User: What surface does the binder cover on this target, a GFA family protein from Pseudoteredinibacter?

Target: MHGACRCGQVRYQLKSLPLYSGYCHCHACQKRNSSPCVSLFLIQKKEIDFSGKTSCFSIIGGSGKEMIEHRCQDCGDAIYSDLKVLDDVIVCLASTLEKPEDFKPEGHLWVSSRDPRFEINDDLEQQAGPPMQMMPYLAK

Starting binder: MHPEIEEIIEEIIEELVGEYGFDEDDAEEVMEEIREDYADEDDYDEDDLEAIYDRWYDIVANRLFSKFFDKRRKEKEREARQ

Predicted starting complex, target first:
């Protein structure tokens, strides 16, 4: 599995499958991406290799915790975000995957903040907040 | 390792296991890893306990979550082979 920004300057290669893939409906994702939700995946930093240069931006995620967003230095595409409270993992935007079929969503996060104008029409799991495995950390 | 720091780490591990349900075998492994990796740790100041607690909370929590994520990654790989 691999991905890139639209200009190709930032690229990445996964060495393992994502820990979680899904749709995030939080208000921060809605604002930053001009979208009712964002397709994302979670992976350990040691299981993904990046090339190219990014500009970093401090943002507040859905949990209210700080994240460092990485955007391609050249085209500005958002690629991934570091979680300040968890050193081991990052969140990547699944729109950056080269093959759309590599995105295999497991559910919807932050449906409590869902844009009511856009219905969820699949049978995937729905969670009010973050993924269950991250809930003890992010919900606090 | 400074005995007071070791006691703080043990308290943090017990809190995280009790609150979030981390595997007790993983918790024992994390404690042994910390004893080994920080054997010479001696930076204890009772006037600065909050900062000491916050530092060790972050270290312990990250190690516990790393073991949890390692297990989940292996589980995902096993599932994909089916």
């Amino acid at each position: 599995m691999h991905g890139a920004c639209r200009c190709g300057q930032v690229r990445y290669q996964l060495k393992s499958l994502p820990l979680y893939s899904g749709y995030c409906h939080c208000h921060a994702c809605q604002k930053r991406n001009s979208s009712p939700c964002v397709s994302l995946f979670l992976i350990q930093k040691k299981e993904i290799d990046f090339s190219g240069k990014t500009s970093c931006f401090s943002i507040i995620g859905g949990s209210g915790k700080e994240m460092i967003e990485h955007r391609c230095q050249d085209c500005g595409d958002a690629i991934y975000s570091d979680l300040k409270v968890l050193d081991d993992v990052i969140v990547c935007l699944a729109s950056t995957l080269e093959k759309p079929e590599d995105f295999k969503p497991e559910g919807h996060l932050w449906v409590s903040s869902r844009d009511p104008r856009f219905e969820i029409n699949d049978d995937l799991e729905q969670q009010a907040g973050p993924p269950m495995q991250m809930m003890p950390y992010l919900a606090k | 390792m400074h005995p007071e720091i070791e006691e703080i780490i043990e308290e943090i591990i017990e809190e995280l296991v009790g609150e979030y349900g981390f595997d007790e075998d993983d918790a024992e492994e994390v404690m042994e890893e910390i004893r080994e990796d920080y054997a010479d740790e001696d930076d204890y100041d009772e006037d600065d306990l909050e900062a000491i607690y916050d530092r060790w909370y972050d270290i312990v929590a990250n190690r516990l979550f790393s073991k949890f994520f390692d297990k989940r990654r292996k589980e995902k790989e096993r599932e994909a082979r089916q």

Model: The 82-residue minibinder lays its third helix across target L19, L86 and V89, a hydrophobic patch bordered by Q44, K46, E47, D87, D88 and E106. Its first helix reaches toward target P136 and K140. Structures and outcomes alike are computed, so prediction, not an assay, decides each verdict. Every trial edits the best binder so far, the parent sequence.

User: Binder N62 hydrogen-bonds to the backbone of target D87, and F65 packs against target L86 and Y137. Would you expect N62V/F65I to loosen the binder's hold?

Model: Yes, the predicted hold loosens, and no reliable pose emerges. Valine's side chain cannot hydrogen-bond, and both replacements are beta-branched, which helices tend to disfavor. Either edit could be responsible.

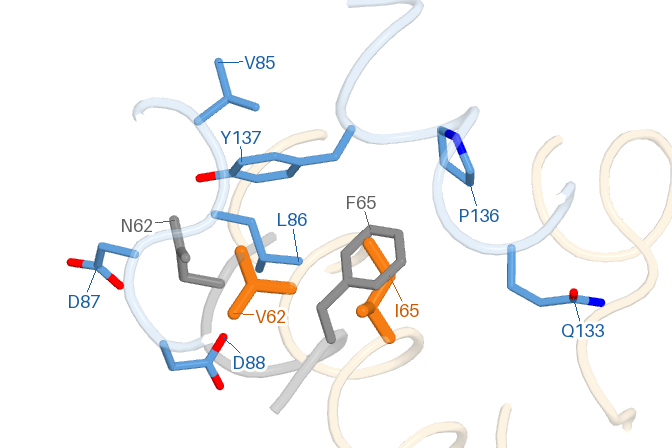
N62V/F65I near target L86, D87 and Y137, with old side chains gray, new ones orange and target residues blue. Here and below, any dashes link polar atoms that lie close in one sampled model; a bond that most other predictions lack is treated as absent in the text.

User: What's the verdict on D58E/F65V? Binder D58 has no stable contact, while F65 meets target L86 and Y137.

Model: Unfavorable, with weaker predicted binding and an uncertain pose. A beta-branched residue at 65 is again suspect, though it isn't tested alone.

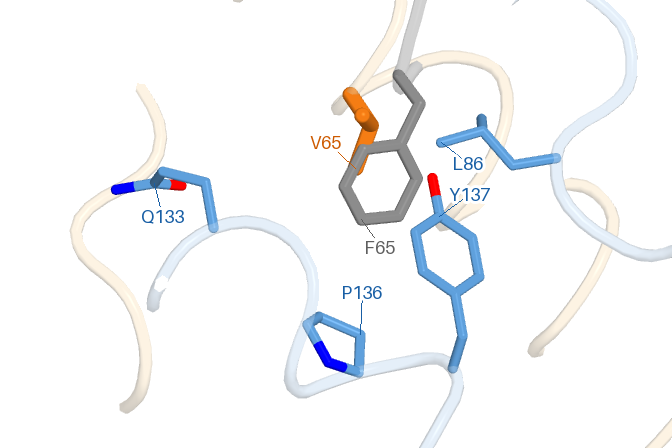
F65V beside target L86, P136 and Y137.

User: Binder F68 grazes target Q133, and E77 grazes target S16. Is F68R/E77N predicted to strengthen or weaken binding?

Model: Predicted to strengthen it, so this becomes the parent sequence. R68 still only brushes Q133, and N77 brushes target S16 and L17. Binder N62 takes over from F65 against target L86. These light contacts don't explain the gain.

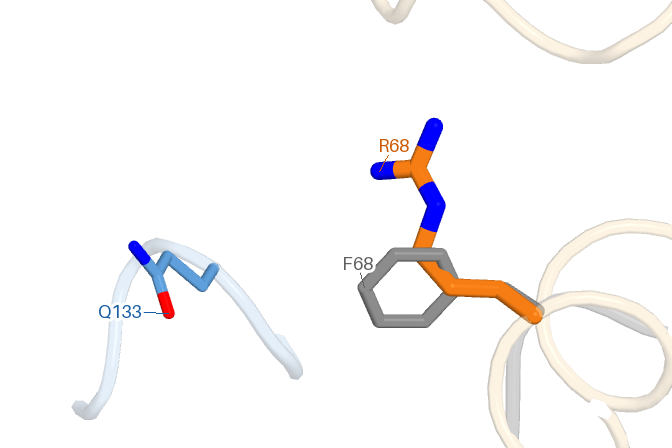
F68R beside target Q133.

User: Binder F69 sits among target L19, Q44, L86, D88, V89 and M134. Would you expect F69G to loosen the hold?

Model: Yes, the modelled hold loosens sharply, with no dependable pose. Glycine probably leaves the hydrophobic patch unfilled and makes the helix more flexible.

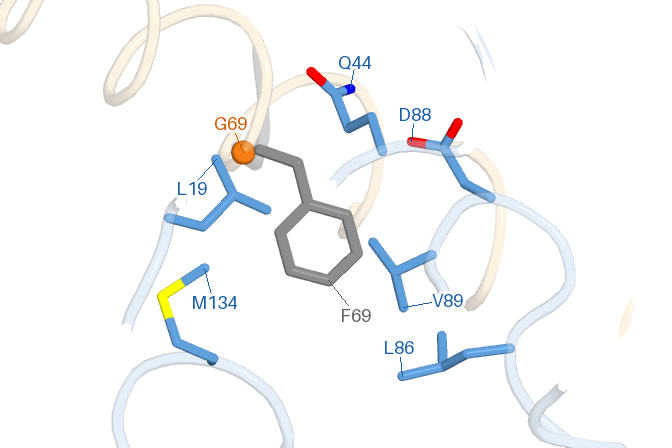
F69G laid onto the parent's pose, near target L19, L86 and V89.

User: Binder N62 hydrogen-bonds to the backbone of target V85 and D87 and rests on L86. What's the verdict on N62W?

Model: Unfavorable, with much weaker predicted binding and no trustworthy pose. The bulky indole probably cannot reproduce the small amide's bonds to this loop.

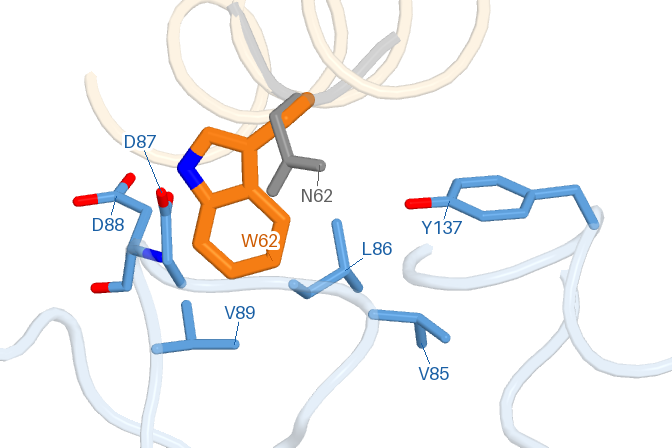
N62W laid onto the parent's pose, near target V85, L86 and D87.

User: Binder A61 touches target Y137. R72 packs against target L19 and M134, bonds to the L19 backbone and forms a salt bridge with E106. Is A61L/R72I predicted to strengthen or weaken binding?

Model: Predicted to strengthen it, and both edits carry forward. L61 meets target P136, while I72 keeps the L19 and M134 packing without the polar bonds. Binder K76 gains target L19, F65 trades target Y137 for L86, and binder E19 loses its salt bridge to target K140. Better hydrophobic packing may outweigh the lost bonds, but neither edit is isolated.

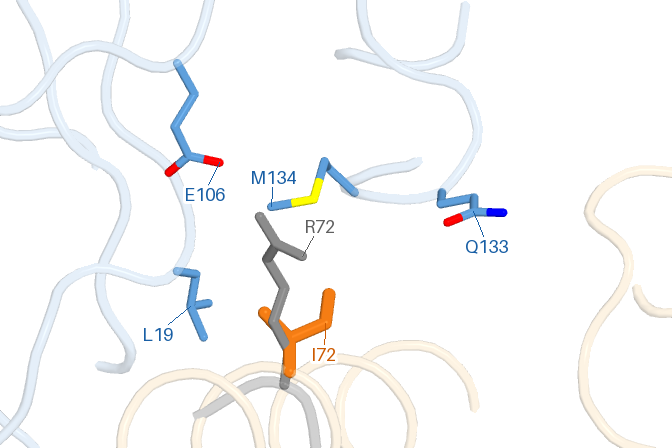
R72I near target L19, E106 and M134.

User: Binder Y38, in the second helix, makes no lasting target contact. Would you expect Y38F to loosen the hold?

Model: No, the predicted hold is about the same, and the parent stays. F38 makes no lasting contact either, so the hydroxyl seems dispensable.

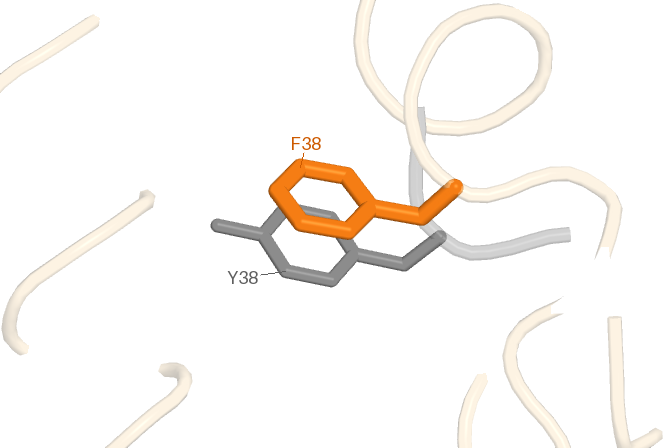
Y38F, with no target residue close enough to draw.

User: Binder S66 hydrogen-bonds to target D88, and I72 lies against target L19 and M134. What's the verdict on S66Y/I72W?

Model: Unfavorable, with far weaker computed binding and no settled pose. Either large ring could crowd the interface, and tyrosine may overshoot serine's bond to D88.

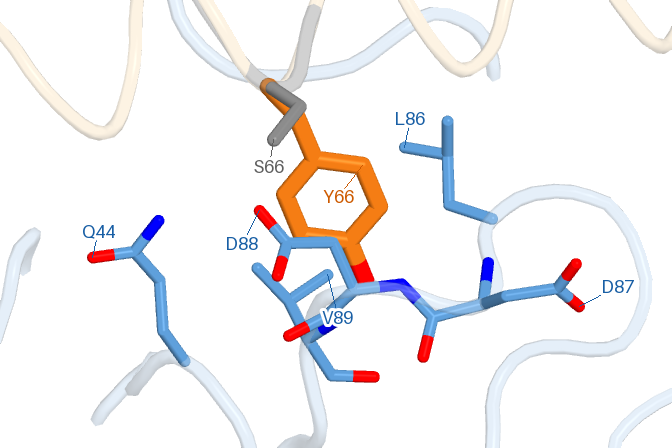
S66Y laid onto the parent's pose, near target D87 and D88.

User: Binder F69 contacts target L19, Q44, L86, V89, M134 and M135, with I72 alongside on L19 and M134. Is F69Y/I72R predicted to strengthen or weaken binding?

Model: Predicted to weaken it greatly, leaving the pose unresolved. Earlier parents accommodate R72, so burying tyrosine's hydroxyl in a greasy site is the likelier problem, though the pair prevents certainty.

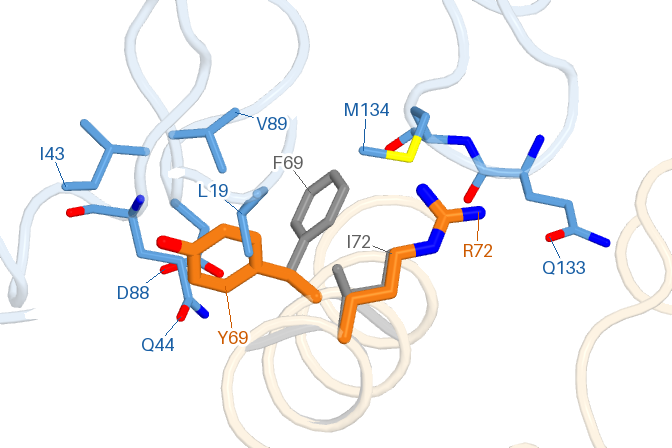
F69Y/I72R laid onto the parent's pose, near target L19, V89 and M134.

User: Binder Y20 rests on target P136, and R68 now bonds to the backbone of target Q133. Would you expect Y20G/R68W to loosen the hold?

Model: Yes, it loosens in the prediction. G20 makes a backbone hydrogen bond to target Y137, which binder L16, F22 and L61 also reach, and W68 packs against target Q133 and M134. However, binder F65 loses target P136, and I72 loses M134. The new contacts may not repay the lost packing and arginine bond.

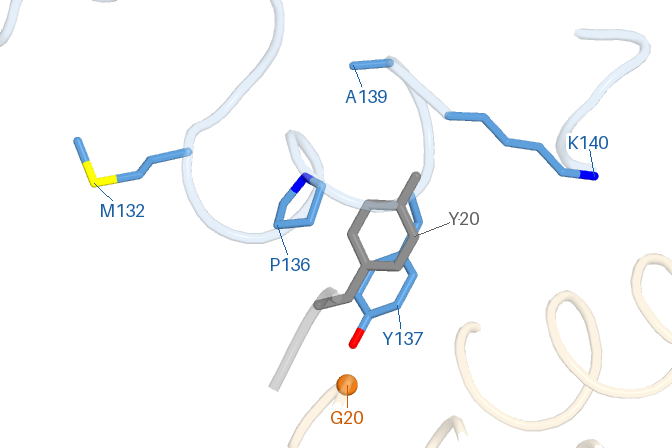
Y20G near target P136 and Y137.

User: What's the verdict on F69V, replacing the binder ring that spans target L19, Q44, L86, V89, M134 and M135?

Model: Unfavorable, with much weaker predicted binding. V69 keeps L19, Q44 and V89 but misses L86 and both methionines. Binder S66 loses its bond to target D88 and R73 leaves target S16, although A80 gains target L17. Hydrophobicity alone seems insufficient without the ring's reach.

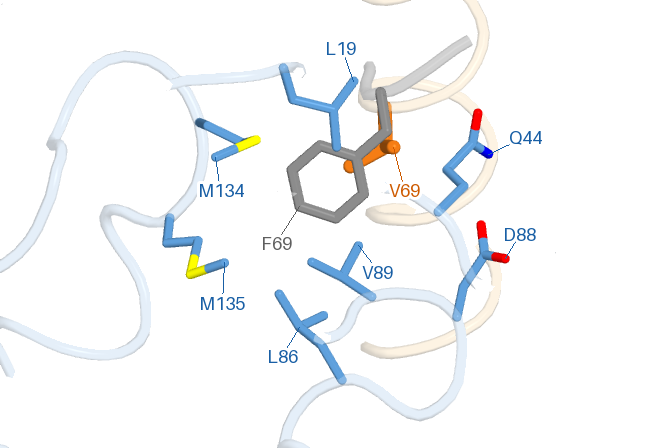
F69V among target L19, Q44, L86 and V89.

User: Binder Y20 touches target P136. R73 packs against target S16, hydrogen-bonds to Q44 and pairs with E47, close to the like-charged K46. Is Y20S/R73K predicted to strengthen or weaken binding?

Model: Predicted to weaken it. S20 still touches P136, and K73 keeps the salt bridge but drops the Q44 bond. Binder I72 loses target M134, while F22, F65 and R68 gain contacts along target M135 to Y137. Arginine's branched head may serve two partners better than lysine can, but losing the tyrosine ring could also matter.

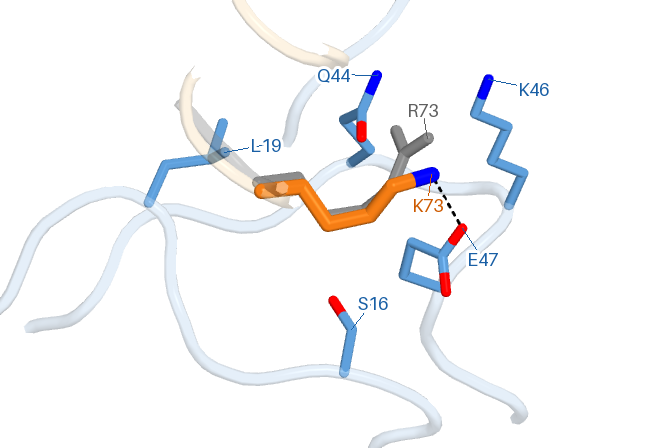
R73K near target Q44, K46 and E47.

User: Binder I72 touches target L19 and M134. Would you expect I72V to loosen the hold?

Model: No, the modelled hold is essentially unchanged, so I72 stays. Valine keeps L19 and gives up M134, suggesting that this methionine contact is expendable.

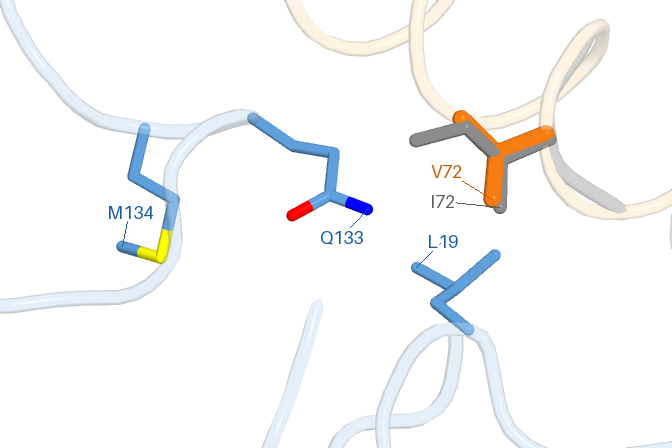
I72V near target L19 and M134.

User: Binder D70 hydrogen-bonds to target Q44 and pairs with K46, while I72 covers target L19 and M134. What's the verdict on D70E/I72A?

Model: Unfavorable, with far weaker predicted binding. E70 preserves both polar contacts and binder F65 gains target Y137, but A72 only skims target L19 and Q133. Uncovering L19 is the likelier cost, although the longer acid could contribute.

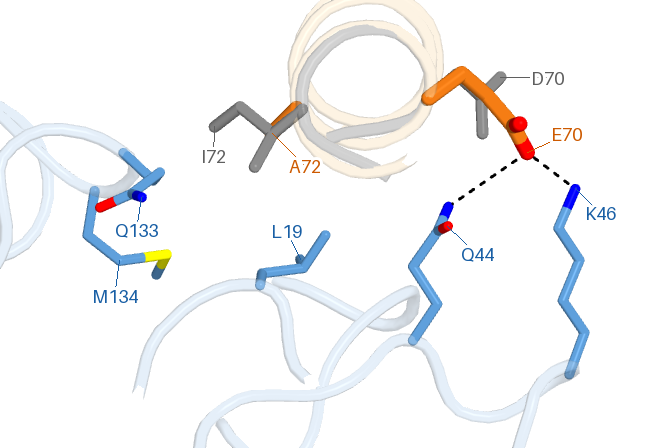
D70E/I72A near target L19, Q44 and K46.

User: Binder F65 now packs against target L86, M134, M135 and P136. Is F65A predicted to strengthen or weaken binding?

Model: Predicted to strengthen it, giving a new parent sequence. A65 only brushes target L86 and Y137, while binder F22 and L61 settle against Y137. Removing the ring may let these neighbors close in. Alanine also favors helices, unlike the isoleucine and valine tried here in earlier pairs.

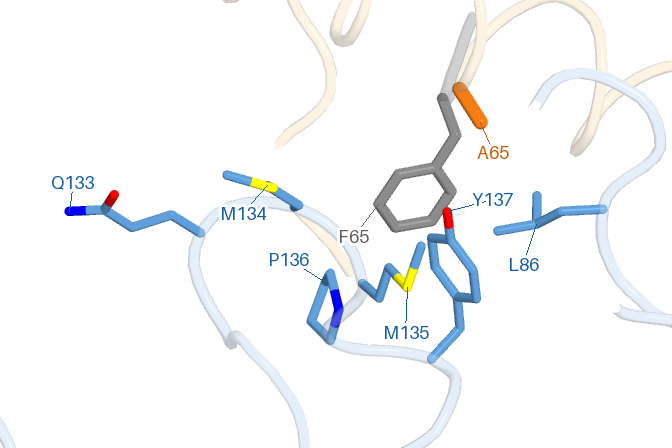
F65A near target L86, P136 and Y137.

User: Neither binder E7 nor I52 has a persistent target contact. Would you expect E7R/I52L to loosen the hold?

Model: No, the computed hold stays about level, and the parent is kept. Both replacements remain off the interface, which probably explains why even a charge reversal matters little.

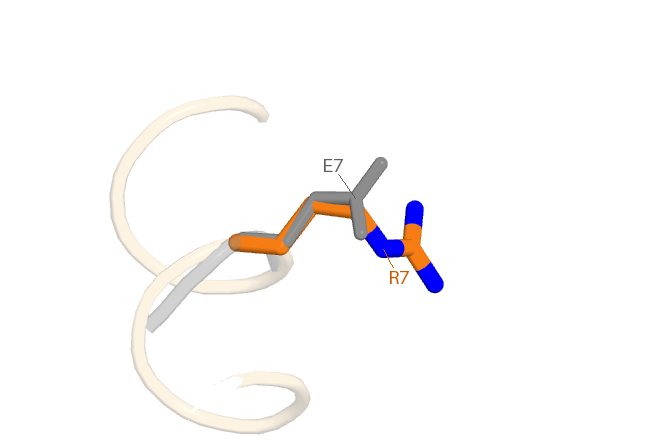
E7R, with no target residue within drawing range.

User: What's the verdict on Y38F/R81L? Neither binder residue has a regular partner on the target.

Model: Neutral. Predicted binding is about unchanged, and the parent stands. Neither new side chain finds a partner, so the added hydrophobicity apparently goes unused.

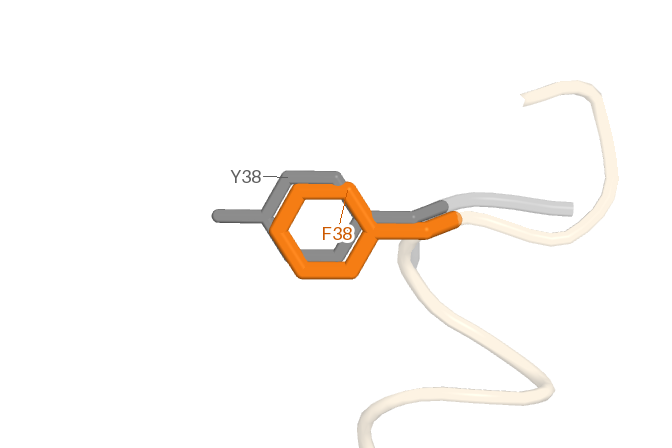
Y38F, with no target residue near enough to show.

User: Binder N62 bonds to the backbone of target V85 and D87 and touches L86, while A65 skims target L86 and Y137. Is N62D/A65R predicted to strengthen or weaken binding?

Model: Predicted to weaken it severely, with no convincing pose. Aspartate loses the amide's hydrogen-bond donor and brings negative charge near target D87 and D88. Arginine puts bulk and charge beside hydrophobic residues. Either could be to blame.

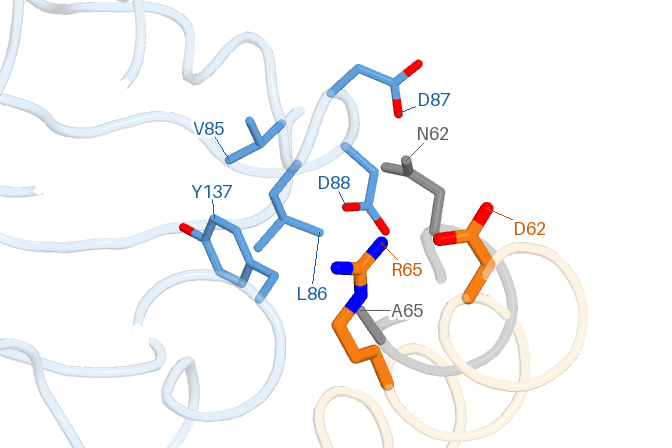
N62D/A65R near target L86, D87 and Y137.

User: Which design comes out best?

Model: The one carrying A61L/F65A/F68R/R72I/E77N. It is predicted to bind far better than the start, with a confidently modelled interface in which binder N77 also hydrogen-bonds to target S16.

Final binder: MHPEIEEIIEEIIEELVGEYGFDEDDAEEVMEEIREDYADEDDYDEDDLEAIYDRWYDIVLNRLASKRFDKIRKEKNREARQ

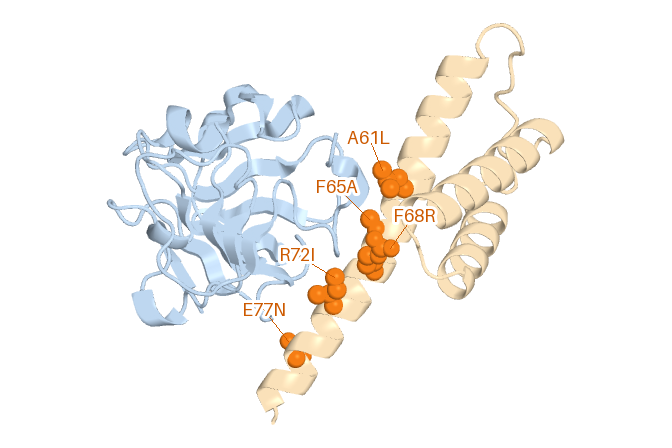
The final complex, target pale blue and binder pale orange, with side chains that differ from the start as orange spheres.

User: What does this target want from a binder?

Model: The predictions favor phenylalanine at binder 69, spanning target L19, L86 and V89, with isoleucine or valine at 72 also covering L19. They favor a small alanine at 65, with binder Y20, F22 and L61 gathered around target Y137.

At the rim, they favor asparagine at binder 62 for the target's V85 and D87 backbone. The best design also keeps binder S66 on target D88, D70 on Q44 and K46, R73 on Q44 and E47, and K76 on E106, though none is tested alone. R68 and N77 arrive together, so their separate worth is unknown.

The clearest things to avoid are shrinking F69 and putting tryptophan at 62. Paired edits also caution against tyrosine at 66 or 69, valine or aspartate at 62, beta-branched residues or arginine at 65, alanine or tryptophan at 72, and tiny residues at 20. The edits tried away from the interface leave predicted binding about where it is.